The target is holo-[acyl-carrier-protein] synthase from Actinomycetota, the enzyme that attaches phosphopantetheine to acyl carrier proteins. The site is a largely helical hydrophobic patch, bordered by arginines, a strand and a loop.

Target sequence: MIVGIGTDLVVIDRFEEMLARRPGIAQRLLTERELELSVESQAARFSAKEALAKALGSPGGMRWLDCEVVKTDDGVPSFVASGTVRARIEELGIERIHLSISHDGDYATTMVVCEK

Starting minibinder, 74 residues: MTEEEIEERMDEIVMALFEAREWIKNNDTPNPDLRRRGKAALKAMRDHVDYLKENGHEEKAKDLIKMYPLVLEI

In silico complex, binder last:
């Protein structure tokens, strides 16, 4: 049973501009492993975390670093949740979380579906 | 404030704006906690801009002002 859906669209050049203006922000949004990726991949992961927050009902108080976007050997993105994000997932009784990411031009889009 | 403290505070404000940006953009949420934090983030930004101008950091104040629309438009 679907209990939440979230989508997000990120403008990659604006994300890059934000990071250039305030380098310290990247470390607050993304894990050290995520920061090793291209700026395009970093923007997509930021967008995925936004989509996840929406799928979890935008409760506030969830920490960005309590979520990491990882890829399987087949290149499929997924979340690793801890702390505040894991607590919310457990609160809602969520058993599966699906993540899809697409890029086109200067945009990345993400979709998250949470299932009981 | 030291320069390090000034920069840390600027980043804290930007992060607070990110958290509340959906409310700030739409002014429409049933979540009173998100509304409260959004109002606090906006006040914190205005207060820090005033502090920066009053303490000779005019360029940093301009930078923080520019971050506001950027946060909302990402």
């Amino acid at each position: 049973m679907i209990v939440g859906i979230g989508t997000d669209l990120v403008v990659i050049d604006r994300f890059e501009e934000m990071l250039a203006r305030r380098p310290g922000i990247a470390q607050r949004l993304l894990t050290e492993r995520e920061l090793e990726l291209s700026v395009e991949s970093q923007a997509a992961r930021f967008s995925a975390k936004e989509a996840l927050a929406k799928a979890l009902g935008s409760p506030g108080g969830m920490r960005w670093l309590d979520c990491e976007v990882v890829k399987t050997d087949d290149g499929v993105p997924s979340f690793v949740a801890s702390g505040t994000v894991r607590a919310r997932i457990e609160e809602l009784g969520i058993e599966r979380i699906h993540l899809s990411i697409s890029h086109d031009g200067d945009y990345a889009t993400t979709m998250v579906v949470c299932e009981k | 404030m030291t320069e390090e403290e000034i920069e840390e505070r600027m980043d804290e404000i930007v992060m607070a704006l990110f958290e509340a940006r959906e409310w700030i953009k739409n002014n429409d949420t049933p979540n009173p906690d998100l509304r409260r934090r959004g109002k606090a983030a906006l006040k914190a930004m205005r207060d820090h801009v005033d502090y920066l101008k009053e303490n000779g950091h005019e360029e940093k104040a301009k930078d923080l002002i520019k971050m506001y629309p950027l946060v909302l438009e990402i």

Target F15, M18, I25, L29, F46 and W64 form the patch, with R14, R21, R22 and R28 around it. The binder covers it mainly with helices 1 and 3 and its C-terminus. Each trial mutates the parent, meaning the best design so far. All structures and binding effects are computed and would need confirming by experiment.

## Trial 1: D11K/E19Q

In binder helix 1, D11 pairs with target R22 and lies against I25 and R28, while E19 hydrogen-bonds to target G61's backbone. Predicted affinity following D11K/E19Q turns out far lower. No reliable pose emerges, but lysine beside two arginines plausibly brings repulsion.

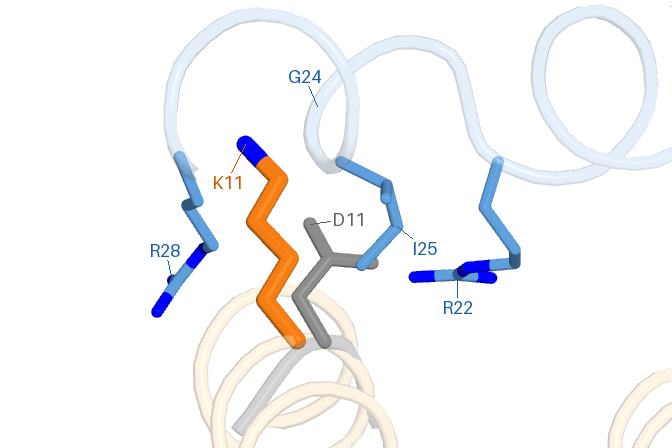
D11K overlaid on the parent's pose near target R22, I25 and R28, with the old side chain gray, the new one orange and target residues blue. In every panel, a dashed line is a polar contact in that particular model; the text counts only contacts that most of the models share.

## Trial 2: E12D/N27P/D63E

Binder E12 grazes target R28; binder N27 and D63 have no steady contacts. E12D/N27P/D63E is worth a look, because it improves predicted binding, and it becomes the parent. D12 forms a salt bridge with target R28, and E63 with target R22. Better-placed acids may explain the gain, though no mutation is tested alone.

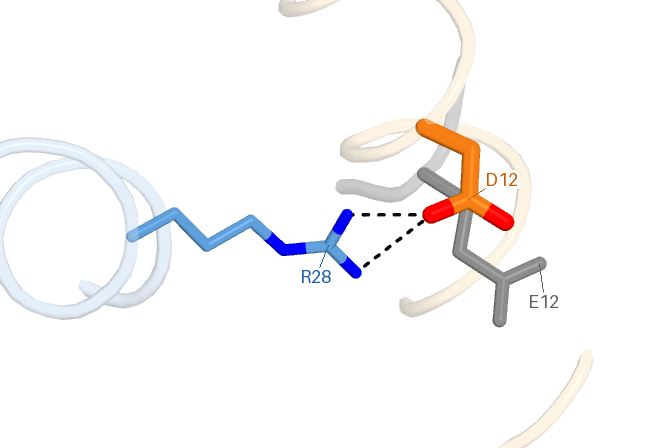
E12D beside target R28.

## Trial 3: D12Q/V14F/E63W

Binder D12 and E63 hold those salt bridges, and V14 rests on target I25. The computed verdict on D12Q/V14F/E63W: it seems to hurt binding badly. The pose is uncertain; lost charge pairing and crowding by phenylalanine are both possible causes.

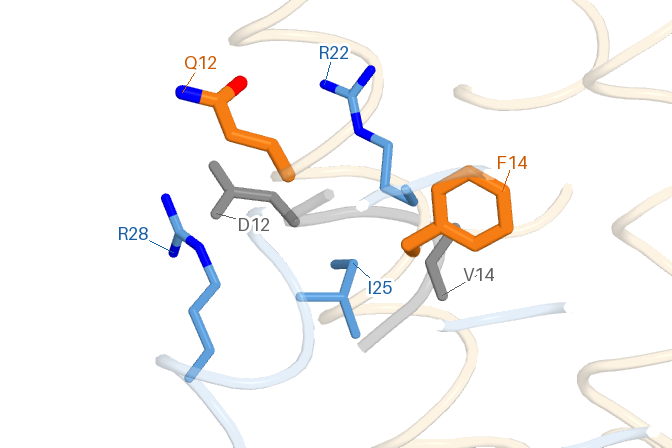
V14F and D12Q with target R22, I25 and R28.

## Trial 4: E19D/P69I

Binder E19 hydrogen-bonds to target W64 in this parent, while P69 in helix 3 has no stable partner. Relative to the parent, E19D/P69I makes the modelled interaction far stronger, and both mutations are kept.

D19 only brushes target G60, and I69 makes no lasting contact. Binder E22 gains a hydrogen bond to target S58, leaving behind both a salt bridge with target K54 and the like charge of target D8. That shift may help, as may removing proline from a helix.

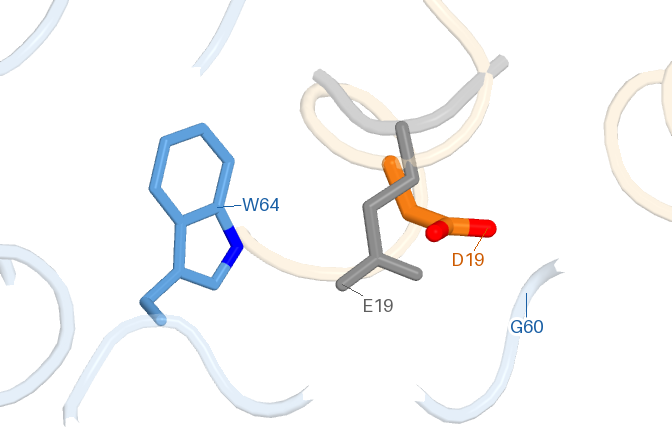
E19D with target G60 and W64.

## Trial 5: L34P/L70S

Binder L34 in helix 2 skims target S58, and L70 in helix 3 lies across target R14, E17 and M18. Computed affinity after L34P/L70S turns out much lower. S70 retains only target M18, while P34 still skims target S58. Uncompensated loss of packing or a proline-strained helix could be responsible.

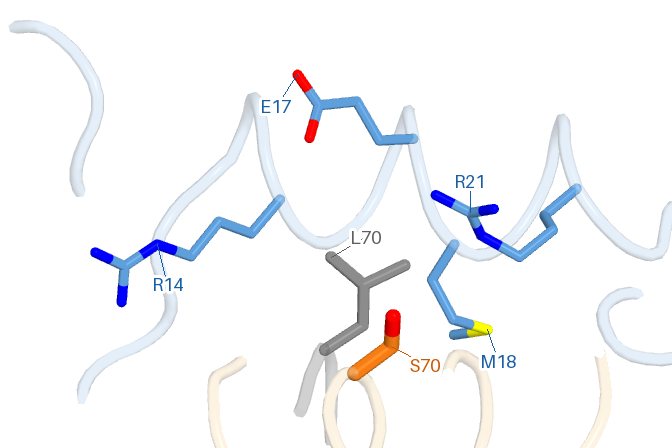
L70S with target R14, E17, M18 and R21.

## Trial 6: D12S/L70T

Binder D12 pairs with target R28, and L70 covers target R14, E17 and M18. D12S/L70T merits attention because it severely impairs predicted binding. S12 hardly reaches target R28, and T70 keeps only target M18. Both positions give up interactions without replacing them, which probably accounts for the drop.

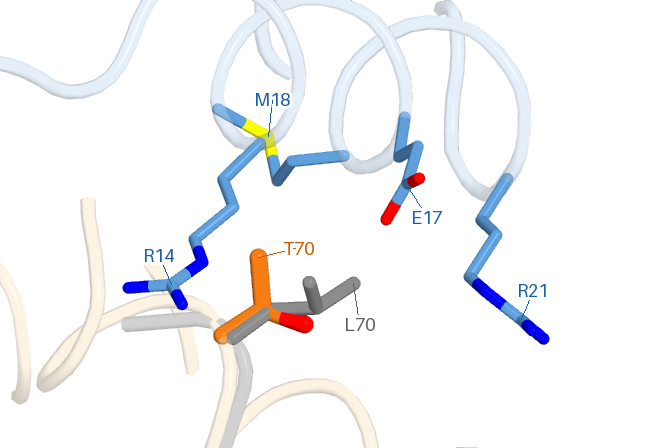
L70T with target R14, E17, M18 and R21.

## Trial 7: D11Q/V14F/F18K

Binder D11 pairs with target R22, V14 touches target M18 and I25, and F18 meets target M18 and F46. The prediction for D11Q/V14F/F18K: it seems to hurt binding greatly. There is no dependable pose to inspect. Burying lysine is likely costly, though the other mutations could also contribute.

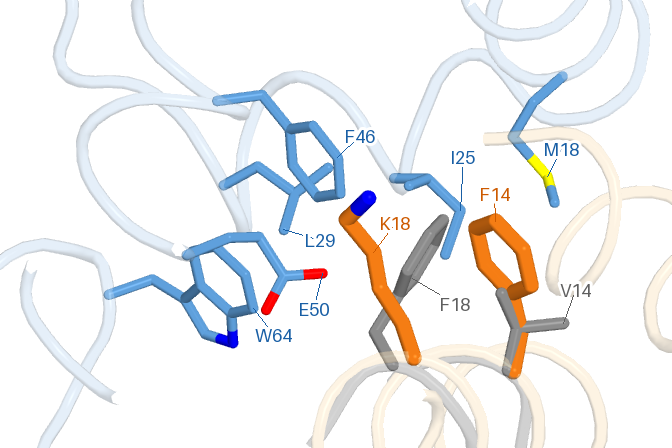
F18K and V14F overlaid on the parent's pose near target M18, I25 and F46.

## Trial 8: D19E/T29I/E73L

Binder D19 brushes target G60, loop residue T29 has no steady contact, and E73 forms a salt bridge with target R14. Against the parent, D19E/T29I/E73L makes the predicted interaction weaker. L73 still contacts target R14 but cannot pair with its charge. E19 rests on target W64, and binder E22 returns toward target D8 and K54. Either the lost bridge or this reversal may matter.

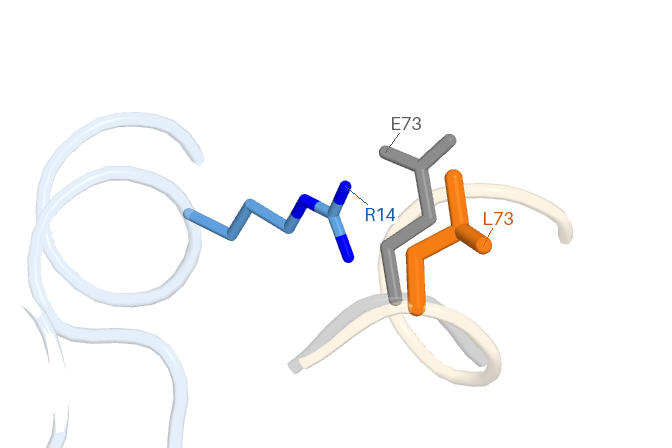
E73L beside target R14.

## Trial 9: E63I/L70K/I74V

Binder E63 now pairs with target R21, L70 spans target R14, E17 and M18, and I74 nestles among target R14, F15, M18 and F46. Expected affinity following E63I/L70K/I74V turns out far lower. V74 preserves the terminal contacts, but I63 loses the salt bridge. K70 pairs with target E17, yet its charge may suit the neighbouring arginines poorly.

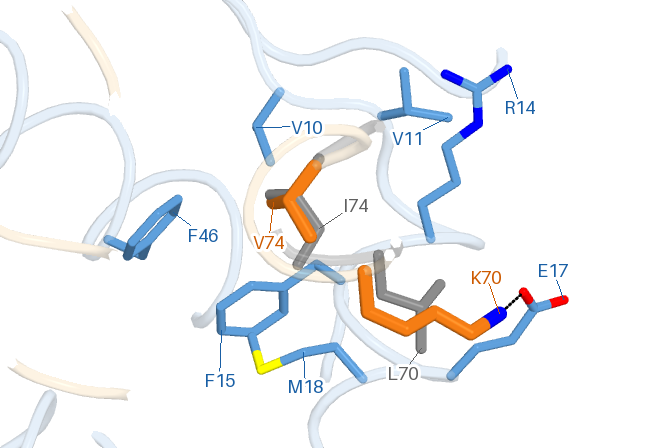
I74V and L70K with target R14, F15, E17, M18 and F46.

## Trial 10: M15F/E73D/I74Y

Binder M15 sits against target I25, R28, L29 and W64. E73 pairs with target R14, and I74 adds a backbone hydrogen bond with target V11 to its packing. M15F/E73D/I74Y is notable because it sharply impairs modelled binding. F15 loses target I25, D73 loses the salt bridge, and Y74 loses target V11, R14 and M18 while gaining V10. The rings may be too bulky here.

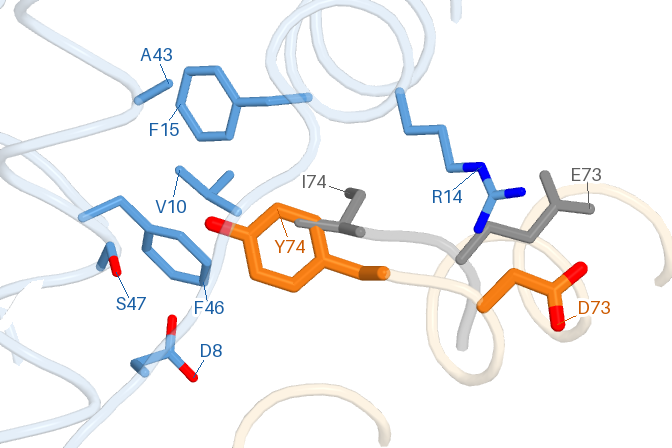
I74Y and E73D with target V10, R14, F15 and F46.

## Trial 11: M15L/E22Y

Binder M15 reaches across the patch to target W64, and E22 hydrogen-bonds to target S58. The computed assessment of M15L/E22Y: it seems to hurt binding. L15 no longer touches target W64, and Y22 leans on target K54 without the hydrogen bond. Binder R21 also loses its salt bridge to target D8. Any of these losses could contribute.

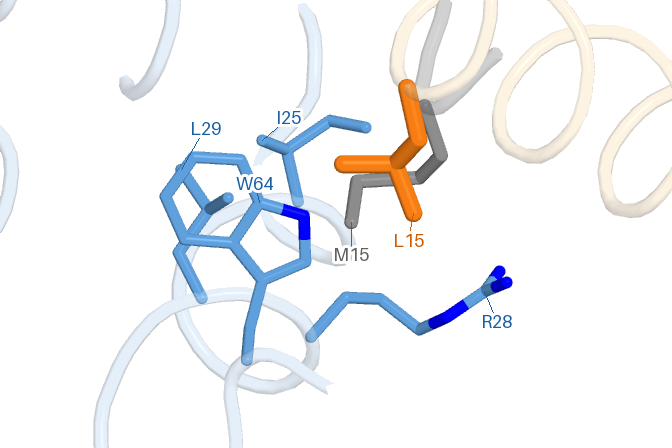
M15L with target I25, R28, L29 and W64.

## Trial 12: F18I/I24L

In binder helix 1, F18 contacts target M18 and F46, while I24 has no steady partner. Relative to the parent, F18I/I24L makes the predicted interaction stronger, and both mutations carry forward. I18 keeps those contacts and adds target L29 and W64, while L24 stays off the interface. Binder D19 and R21 gain hydrogen bonds to target W64 and the L9 backbone, respectively. Isoleucine may seat the helix better, although I24L could share the credit.

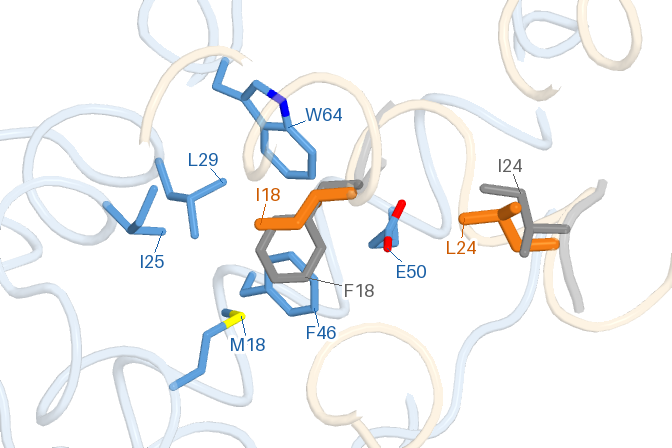
F18I and I24L with target M18, L29, F46 and W64.

## Trial 13: M10R/E22V

Binder M10 lies against target R22, while E22 touches target K54 and hydrogen-bonds to S58. Modelled affinity following M10R/E22V turns out much lower. R10 puts a positive charge beside target R22, and V22 keeps only the contact with target K54. Repulsion and the missing hydrogen bond are likely causes.

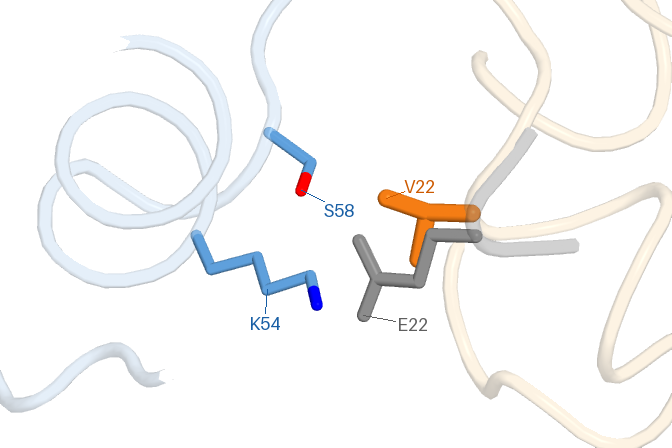
E22V with target K54 and S58.

## Trial 14: E7K/E22K/L70G

Binder E7 pairs with target R22, E22 meets target K54 and S58, and L70 rests on target E17 and M18. E7K/E22K/L70G deserves a look, because it greatly impairs computed binding. K7 loses the salt bridge, K22 loses the hydrogen bond, and G70 scarcely reaches the target. Reversed charges facing basic residues and lost packing probably add up.

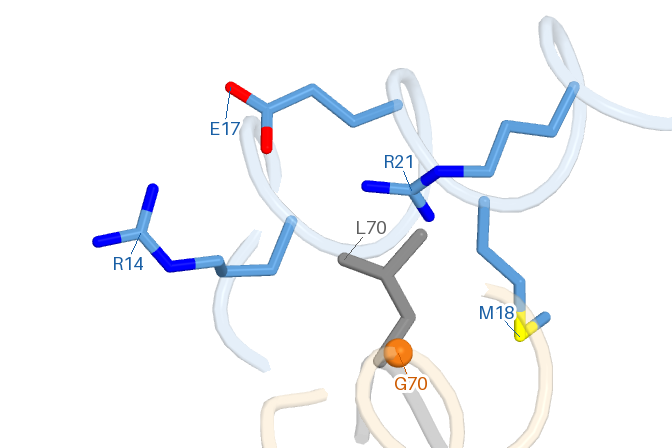
L70G with target R14, E17, M18 and R21.

## Trial 15: D19S/M67Q

Binder D19 hydrogen-bonds to target W64, and M67 in helix 3 sits among target M18, R21 and R22. The prediction for D19S/M67Q: it seems to hurt binding severely. The pose shifts, leaving S19 just grazing target W64 and Q67 grazing target R21. The old side chains may help hold the helices in position.

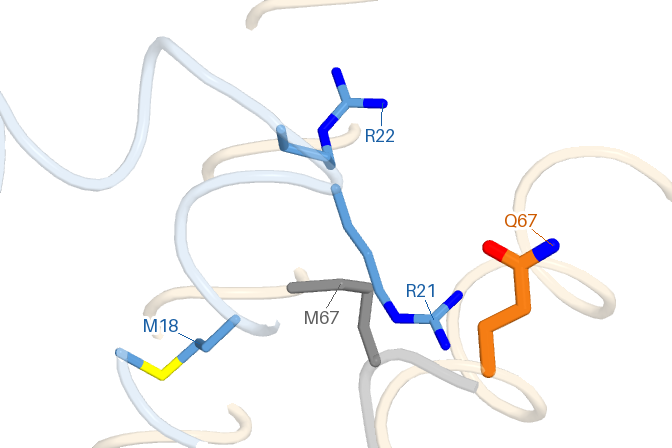
M67Q with target M18, R21 and R22.

## Trial 16: E8R/L70D

Binder E8 has only marginal contact with target R28, and L70 lies on target E17 and M18. Relative to the parent, E8R/L70D makes the predicted interaction neither clearly stronger nor weaker, so the parent stays. R8 remains peripheral. D70 keeps target M18 and forms a salt bridge with target R21, which may compensate for lost packing.

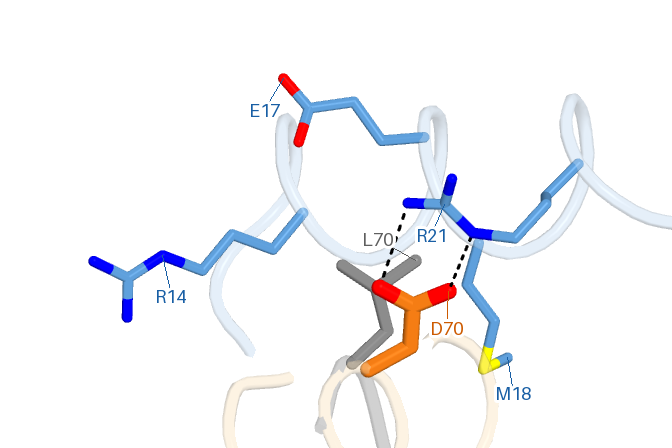
L70D with target R14, E17, M18 and R21.

## The design and its interface

The best design combines E12D/N27P/D63E, E19D/P69I and F18I/I24L. It is predicted to bind far better than the start, with a confidently modelled interface.

Final sequence: MTEEEIEERMDDIVMALIDAREWLKNPDTPNPDLRRRGKAALKAMRDHVDYLKENGHEEKAKELIKMYILVLEI

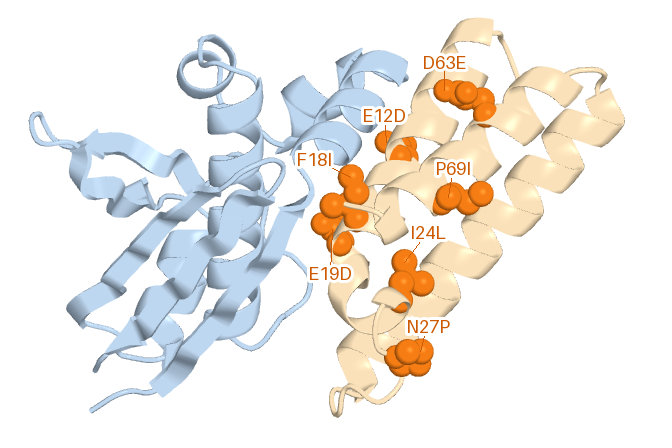
The final complex, with the target pale blue, the binder pale orange and side chains that differ from the start as orange spheres.

The predictions favor aliphatic binder side chains over the hydrophobic patch: V14, M15 and I18 in helix 1, M67 in helix 3, and terminal I74, whose backbone also bonds to target V11. Around them, they favor acids facing the target's arginines: binder E7 and D11 at target R22, D12 at target R28, E63 at target R21 and E73 at target R14. Binder position 70 appears to accept leucine for packing or aspartate for charge pairing. Further along helix 1, the favored design has D19 bonding to target W64, binder R21 pairing with target D8 and E50, and E22 bonding to target S58.

Because the mutations come in groups, individual preferences remain inferences. On the binder, the predictions argue against positive charge at 7, 10, 11, 18, 22 or 70, aromatic bulk at 14, 15 or 74, proline within helices, and giving up packing at 67 or 70 without a compensating interaction.